# Designing a minibinder for a beta-hydroxyacyl-ACP dehydratase

The target was a beta-hydroxyacyl-ACP dehydratase from Planctomycetota.

Target sequence: MRFRQIDQIIDLVPGESITAKKTVTGGEDYLKDHFPRFAVMPGVLMLESLYQAASLLVRDCVDHKAGLIRFQAAKNVKFADFVQPGQTLEISVSIVKRNENVFTLKATGQKDGKTAVSGRLILEACDIGQSPDAAFCAQYMRQLTGQLKEAASE

Starting minibinder: DLFELFVRLAIQLAILARRGKSRSKAERAFRAIERIFRSNGGDLAKAIADLRRYARENGYDLRF

Modelled complex:
């Protein structure tokens, strides 16, 4: 099970794009378990936030019939800035190409209107099959998508 | 789930580097994590191997 790096879905346009947010706090799991003195969101966690937003979009595109969203590759990845506690990473992901269940997505994370992380992600929506674990994961992720949309409305 | 493993290892490395005595060594470790990911073009098995090698060469004890 994966730790959550998305707080809200601001907008989800089926088949096209998702916008989301992650606010860095002092109580984040990576800060709690390993209490570091370097109080910034590491670039790798910004990349994780892009992946999670992209995965939510891809799952929606396949009507939540995927048991797994497999990371295949990332291209043109740039780490341009960092996010400090109290700041919000604003995430935008759009589908630029789809070949069957393989998606190429443009992903950007911004802080105060300036790009902090960007790249193109290549993700594969893996079929549920007959595995009970895959079906349970897909149902869980459908519910999570709804919860993240509701968080933005409140 | 090789991407999740890479992220968890990278966070662990970042934390260990931040607890060191030198900010410049910590900054180099952060840059190395980014470089290792970019240099492998998304080949996550190779990125993980490179990350573990960097940690060994610089005295960081990864626990995965």

All structures and outcomes were computed, and none was measured by experiment.

## Design 1

The starting binder, as the current lead, received three edits: D to A at position 1, I to V at position 15 and E to L at position 34. D1 had formed a salt bridge with target R2, I15 had rested against target H34 and P36, and E34 against target F79. The variant was predicted to perform far worse than the current lead. It had no reliable placement, and no single edit could be blamed.

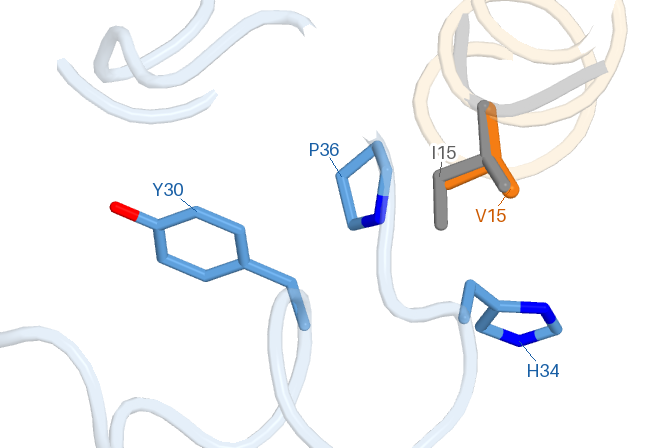
I to V at position 15, overlaid on the earlier pose near target Y30, H34 and P36, with the old side chain gray, the new one orange and target residues blue. Throughout, dashed lines are the polar contacts of just the one model drawn; the text counts only contacts that most of the models share.

## Design 2

The edits were V to F at position 7, R to L at position 19 and G to Y at position 42. V7 had touched target F3 and V44, while R19 had grazed target H34, and G42 target Q72, A73 and A74. The computed verdict for binding was severe impairment. No dependable complex emerged, perhaps because aromatic rings crowded sites that had held small residues.

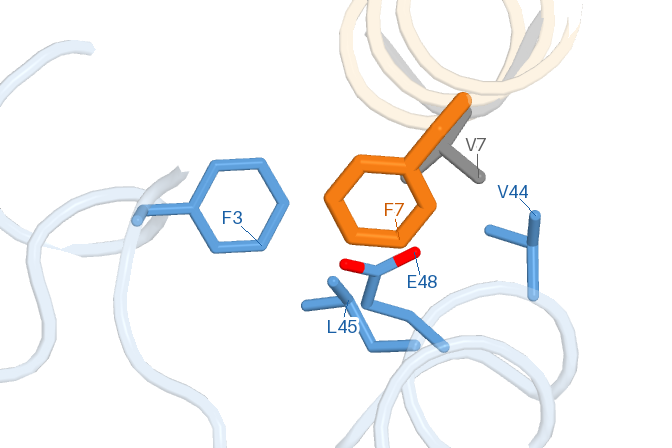
V to F at position 7, overlaid on the earlier pose near target F3, V44, L45 and E48.

## Design 3

Helix 1 received R to Y at position 8 and I to L at position 15. R8 had only brushed target F3, and I15 had lain against target H34 and P36. The edits were expected to leave affinity about intact and were not kept. Y8 made no lasting contact, L15 grazed target L31, and binder V7 gained target E48. Neither original side chain appeared essential.

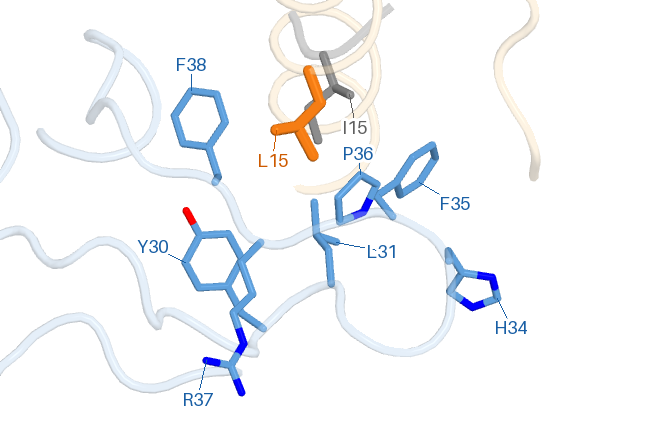
I to L at position 15, with target L31, H34 and P36 among the surrounding residues.

## Design 4

The sole edit was R to F at position 38, where helix 2 met target V77 and F79. The modelled complex formed far less readily than with the current lead, and its arrangement was uncertain. Although these neighbors were hydrophobic, a rigid ring probably could not fit where flexible arginine had.

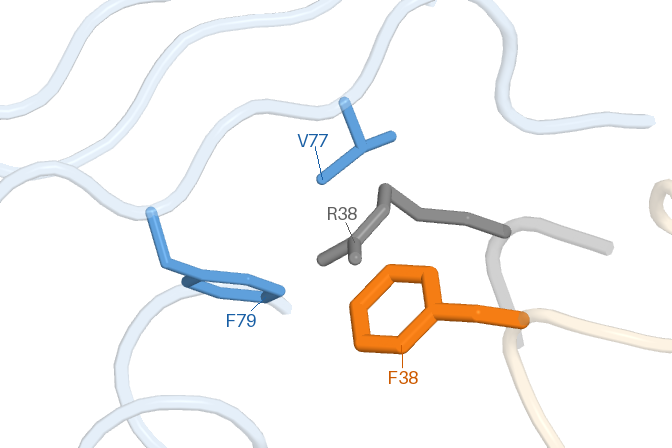
R to F at position 38, beside target V77 and F79.

## Design 5

This design combined G to P at position 42 with L to Y at position 44. G42, in a loop, had skimmed target Q72 to A74, and L44, in helix 3, had leaned on target F71. Predicted performance fell far below the current lead's, with no trustworthy placement. Proline may have strained the loop, or tyrosine may have been too large.

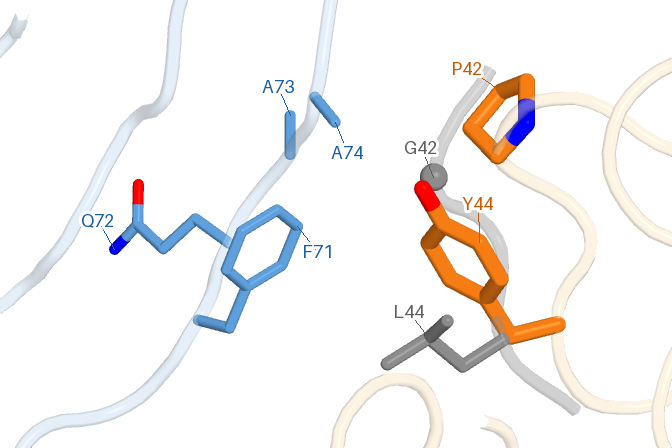
L to Y at position 44 and G to P at position 42, near target F71, Q72, A73 and A74.

## Design 6

The edits were F to E at position 6 and R to L at position 19. F6 had covered target V44, whereas R19 had scarcely reached target H34. The computed verdict was a large impairment of binding, without a settled pose. A charge beside nonpolar V44 was a plausible cause, though the edits were not separated.

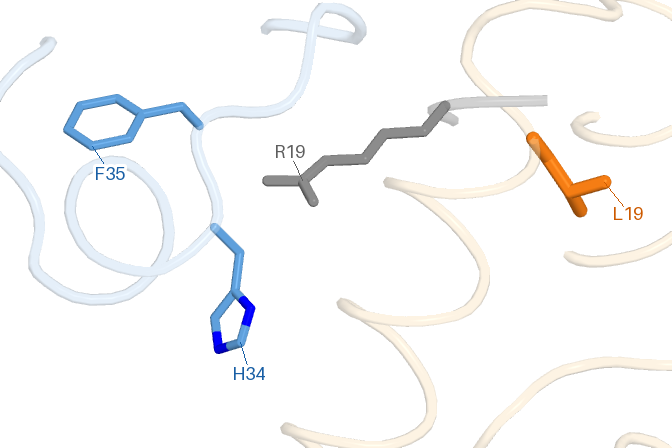
R to L at position 19, overlaid on the earlier pose near target H34 and F35.

## Design 7

V to F at position 7 was paired with F to G at position 37. V7 had contacted target F3 and V44, and F37, in helix 2, had nestled against target L47, F71 and A74. The pair was expected to lower affinity sharply. No reliable complex was found. Besides possible crowding at position 7, glycine would have uncovered a hydrophobic patch and loosened the helix.

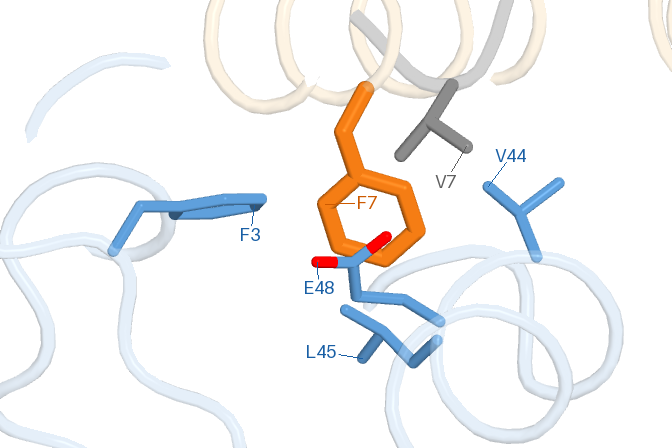
V to F at position 7, beside target F3, V44, L45 and E48.

## Design 8

The edits were F to L at position 37 and L to D at position 44. Both original residues had touched target F71, with F37 also reaching target L47 and A74. The modelled complex formed much less readily and had no clear arrangement. Leucine may have underfilled the patch, or aspartate may have brought an unpaired charge into it.

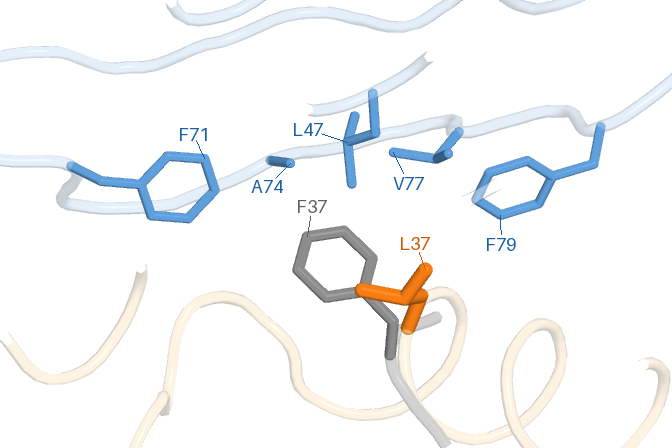
F to L at position 37, overlaid on the earlier pose near target L47, F71 and A74.

## Design 9

The edit was I to W at position 11, where helix 1 touched target L45. The variant was predicted to perform on par with the current lead and was not kept. W11 retained L45 and added target Y30, while binder R18, F30 and R31 gained target D33, V40 and F82, respectively. There appeared to be room for a large ring, but the added contacts brought no clear benefit.

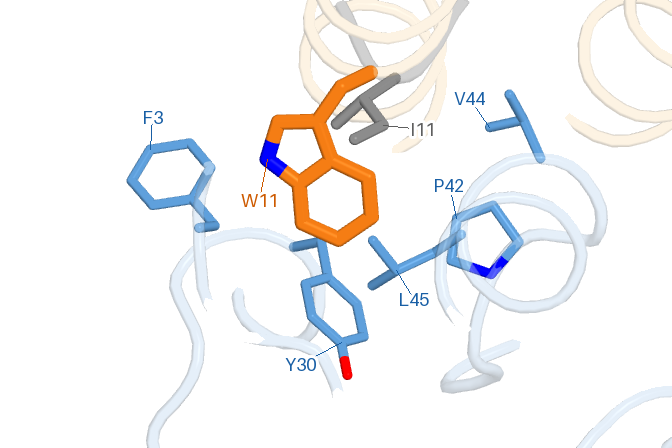
I to W at position 11, with target Y30 and L45 among its neighbors.

## Design 10

The edit was A to R at position 10, whose methyl group had sat against target V44. The computed verdict for binding was severe impairment, with no credible pose. A long, charged side chain probably could not fit where helix 1 approached the target so closely.

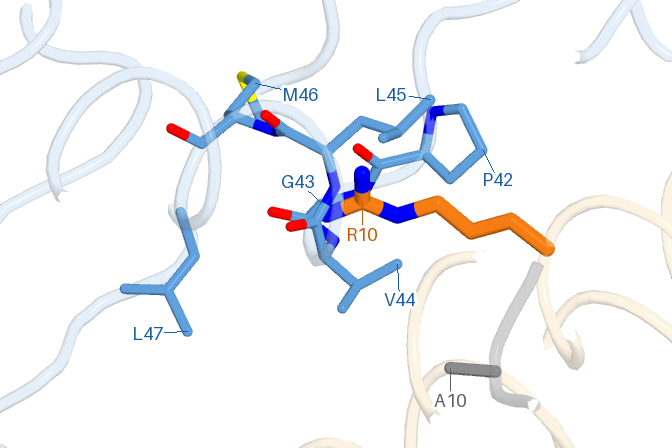
A to R at position 10, overlaid on the earlier pose near target residues P42 to L47.

## Design 11

The edit was I to L at position 11, again replacing the residue against target L45. It was expected to raise affinity, and this design became the current lead. L11 contacted target F3, V44 and L45, while binder F30 gained target V40 and binder R31 gained target F82. Leucine, branching farther from the backbone, probably matched this nonpolar surface better than isoleucine or bulky tryptophan.

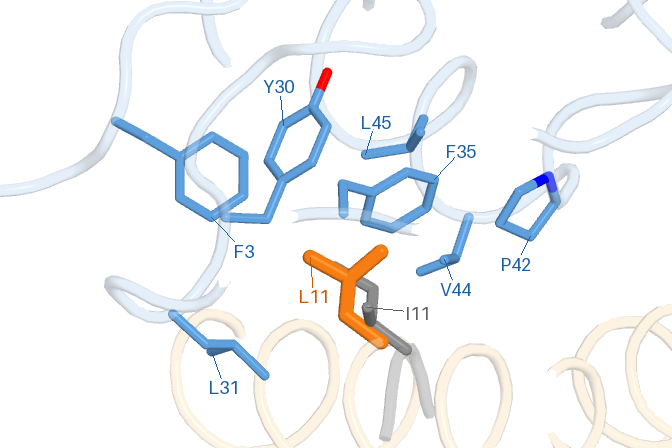
I to L at position 11, with target F3, V44 and L45 among its neighbors.

## Design 12

The edits were V to A at position 7 and L to Q at position 44. In the current lead, V7 touched target V44 and L44 touched target F71. The modelled complex formed far less readily, with no dependable placement. Either edit could have weakened hydrophobic contact, one by shrinking a side chain and the other by making it polar.

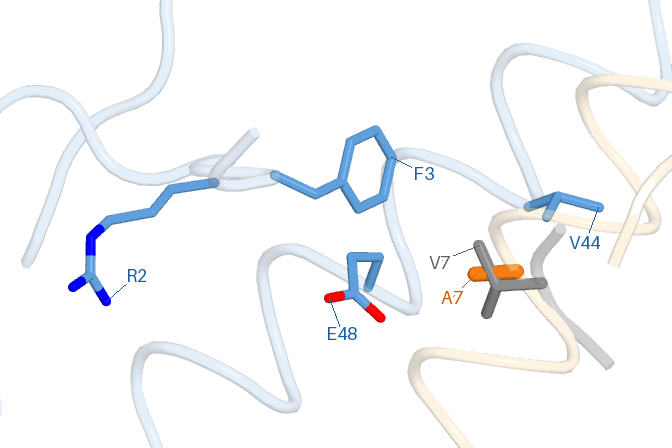
V to A at position 7, near target R2, F3, V44 and E48.

## Design 13

This design combined R to Y at position 8, R to L at position 18 and R to V at position 31. R8 had lacked a stable contact, R18 had grazed target P36, and R31 had rested on target F82. The variant was predicted to perform far worse than the current lead, and its pose was unresolved. Since Y8 had been tolerated in design 3, the other edits were likelier causes.

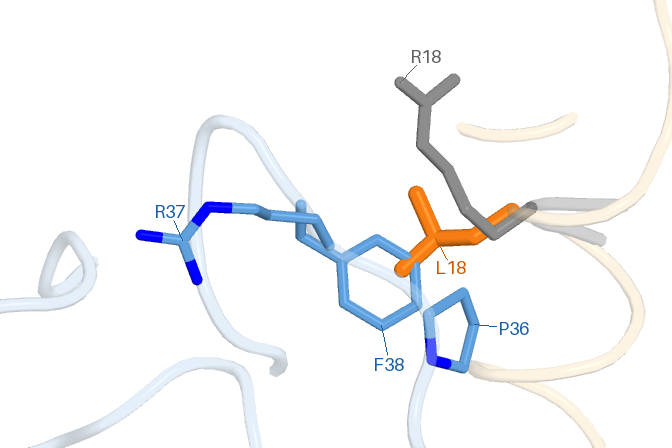
R to L at position 18, overlaid on the earlier pose near target P36, R37 and F38.

## Design 14

The edits were A to N at position 10, I to A at position 15 and F to L at position 30. A10 had contacted target V44, I15 had brushed target L31, and F30 had spanned target F38, V40, P42 and F82. The computed verdict was a large impairment of binding, without a reliable complex. Crowding at position 10 would agree with design 10, but the other edits may have contributed.

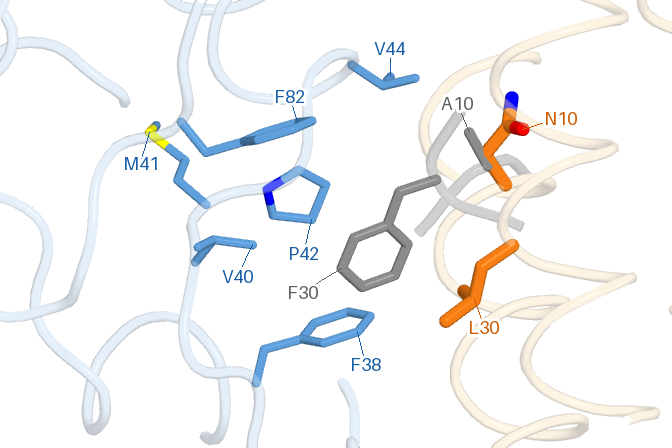
F to L at position 30 and A to N at position 10, near target F38, V40, P42, V44 and F82.

## Design 15

F to W at position 6 accompanied F to E at position 37. F6 had lightly touched target V44, while F37 had covered target L47, F71, A74 and V77. The edits were expected to lower affinity greatly, and no convincing pose remained. Glutamate seemed ill suited to that hydrophobic patch, although tryptophan could also have interfered.

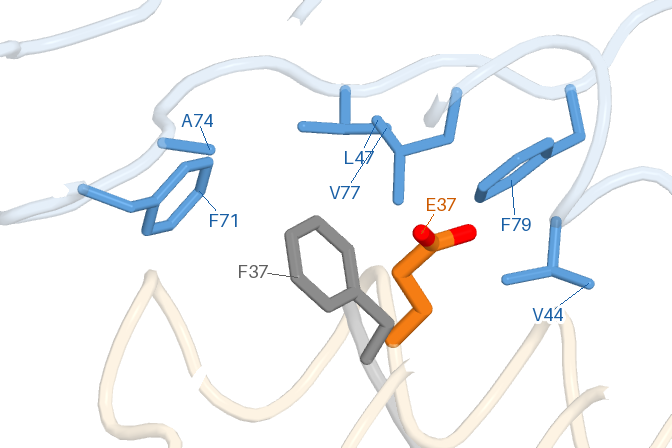
F to E at position 37, overlaid on the earlier pose near target L47, F71, A74 and V77.

## Design 16

The edits were I to R at position 15 and R to A at position 38. I15 had grazed target L31, and R38 had lain against target V77. The modelled complex formed more readily, and both edits passed into the current lead. R15 lightly contacted target D29 and D33, and A38 retained V77. Binder R18 gained hydrogen bonds to the backbone of target F38 and V40, and binder E34 reached target F82. Arginine may have suited the acidic loop region, and alanine may have let helix 2 settle closer, but neither was tested alone.

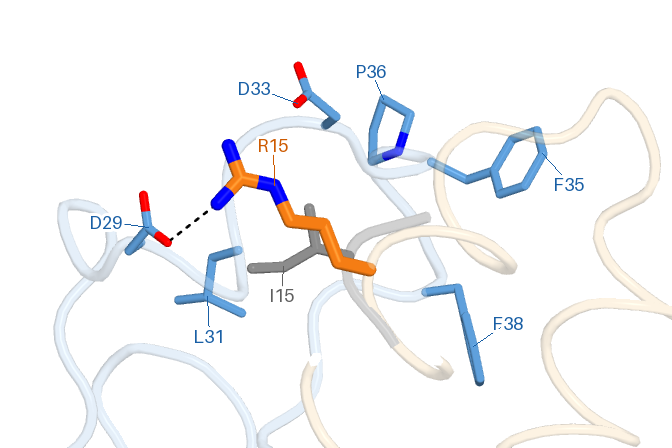
I to R at position 15, with target D29, L31 and D33 among its neighbors.

## Design 17

The edits were F to W at position 3, F to H at position 30 and E to N at position 34. Binder F3 had contacted target L47, E48, Y51 and F71. F30 had touched target F38, V40, P42 and F82, and E34 had touched target G43, F79 and F82. The variant was predicted to outperform the current lead and replaced it.

W3 kept the old contacts and added a hydrogen bond to target E48, which phenylalanine's ring cannot donate. H30 retained target F38 and F82, and N34 retained target F79. Elsewhere, binder L11 exchanged target F3 for P42, binder R18 gained target P36 and a backbone hydrogen bond with target R37, and binder E4 and A14 lost contacts. The bond to E48 plausibly helped, but the gain belonged to the edits together.

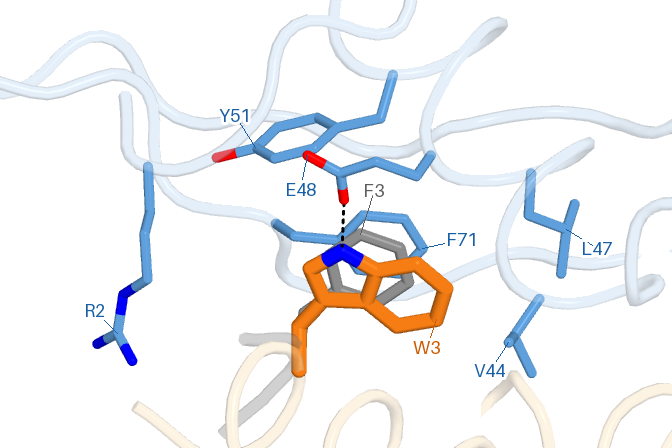
F to W at position 3, beside target L47, E48, Y51 and F71.

## Design 18

The edit was N to D at position 34, beside target F79. The computed verdict for binding was severe impairment. D34 kept F79 and formed a hydrogen bond to the backbone of target G43, but binder L11 lost target P42 and V44, and binder R18 lost target P36. Short aspartate perhaps held its charge too near this nonpolar surface, whereas asparagine was neutral and the longer glutamate could reach toward water.

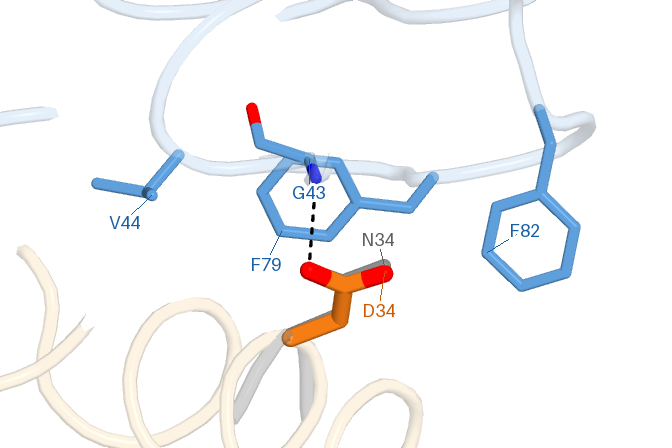
N to D at position 34, near target G43, V44, F79 and F82.

## What the predictions favored

Design 17 was the best overall, with a confidently modelled interface and far better predicted binding than the start. It carried W3, L11, R15, H30, N34 and A38.

Final minibinder: DLWELFVRLALQLARLARRGKSRSKAERAHRAINRIFASNGGDLAKAIADLRRYARENGYDLRF

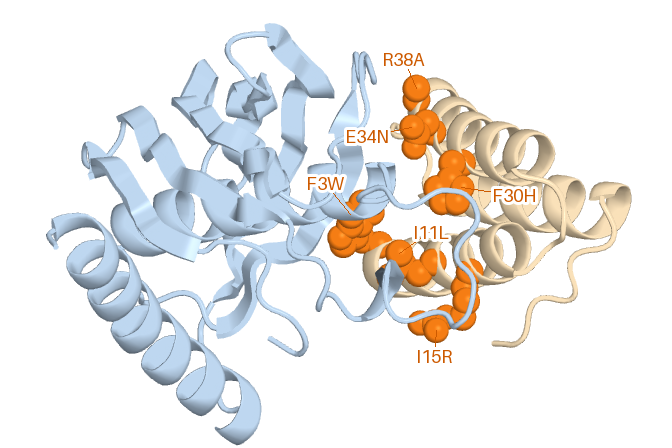
The final complex, with the target pale blue, the binder pale orange and side chains differing from the start shown as orange spheres.

The predictions favored a hydrophobic center. Binder F6, V7, A10 and L11 gathered around target V44, with a small residue preferred at position 10 and leucine at position 11. Binder W3, F37 and L44 surrounded target F71, with W3 also bonding to target E48. Every design that replaced F6, V7, F37 or L44 fared far worse, though always with accompanying edits.

Around this center, the favored design was more polar. Binder R15, R18 and R19 formed salt bridges with target D33, H30 and R31 met target F82, and neutral N34 and small A38 lay against target F79. Binder G41 and G42 made backbone hydrogen bonds with target A74.

The clearest things to avoid, each predicted from a single edit, were arginine at position 10, aspartate at position 34 and phenylalanine at position 38. Combined edits also argued, less firmly, against charges in the hydrophobic center and against replacing glycine at position 42.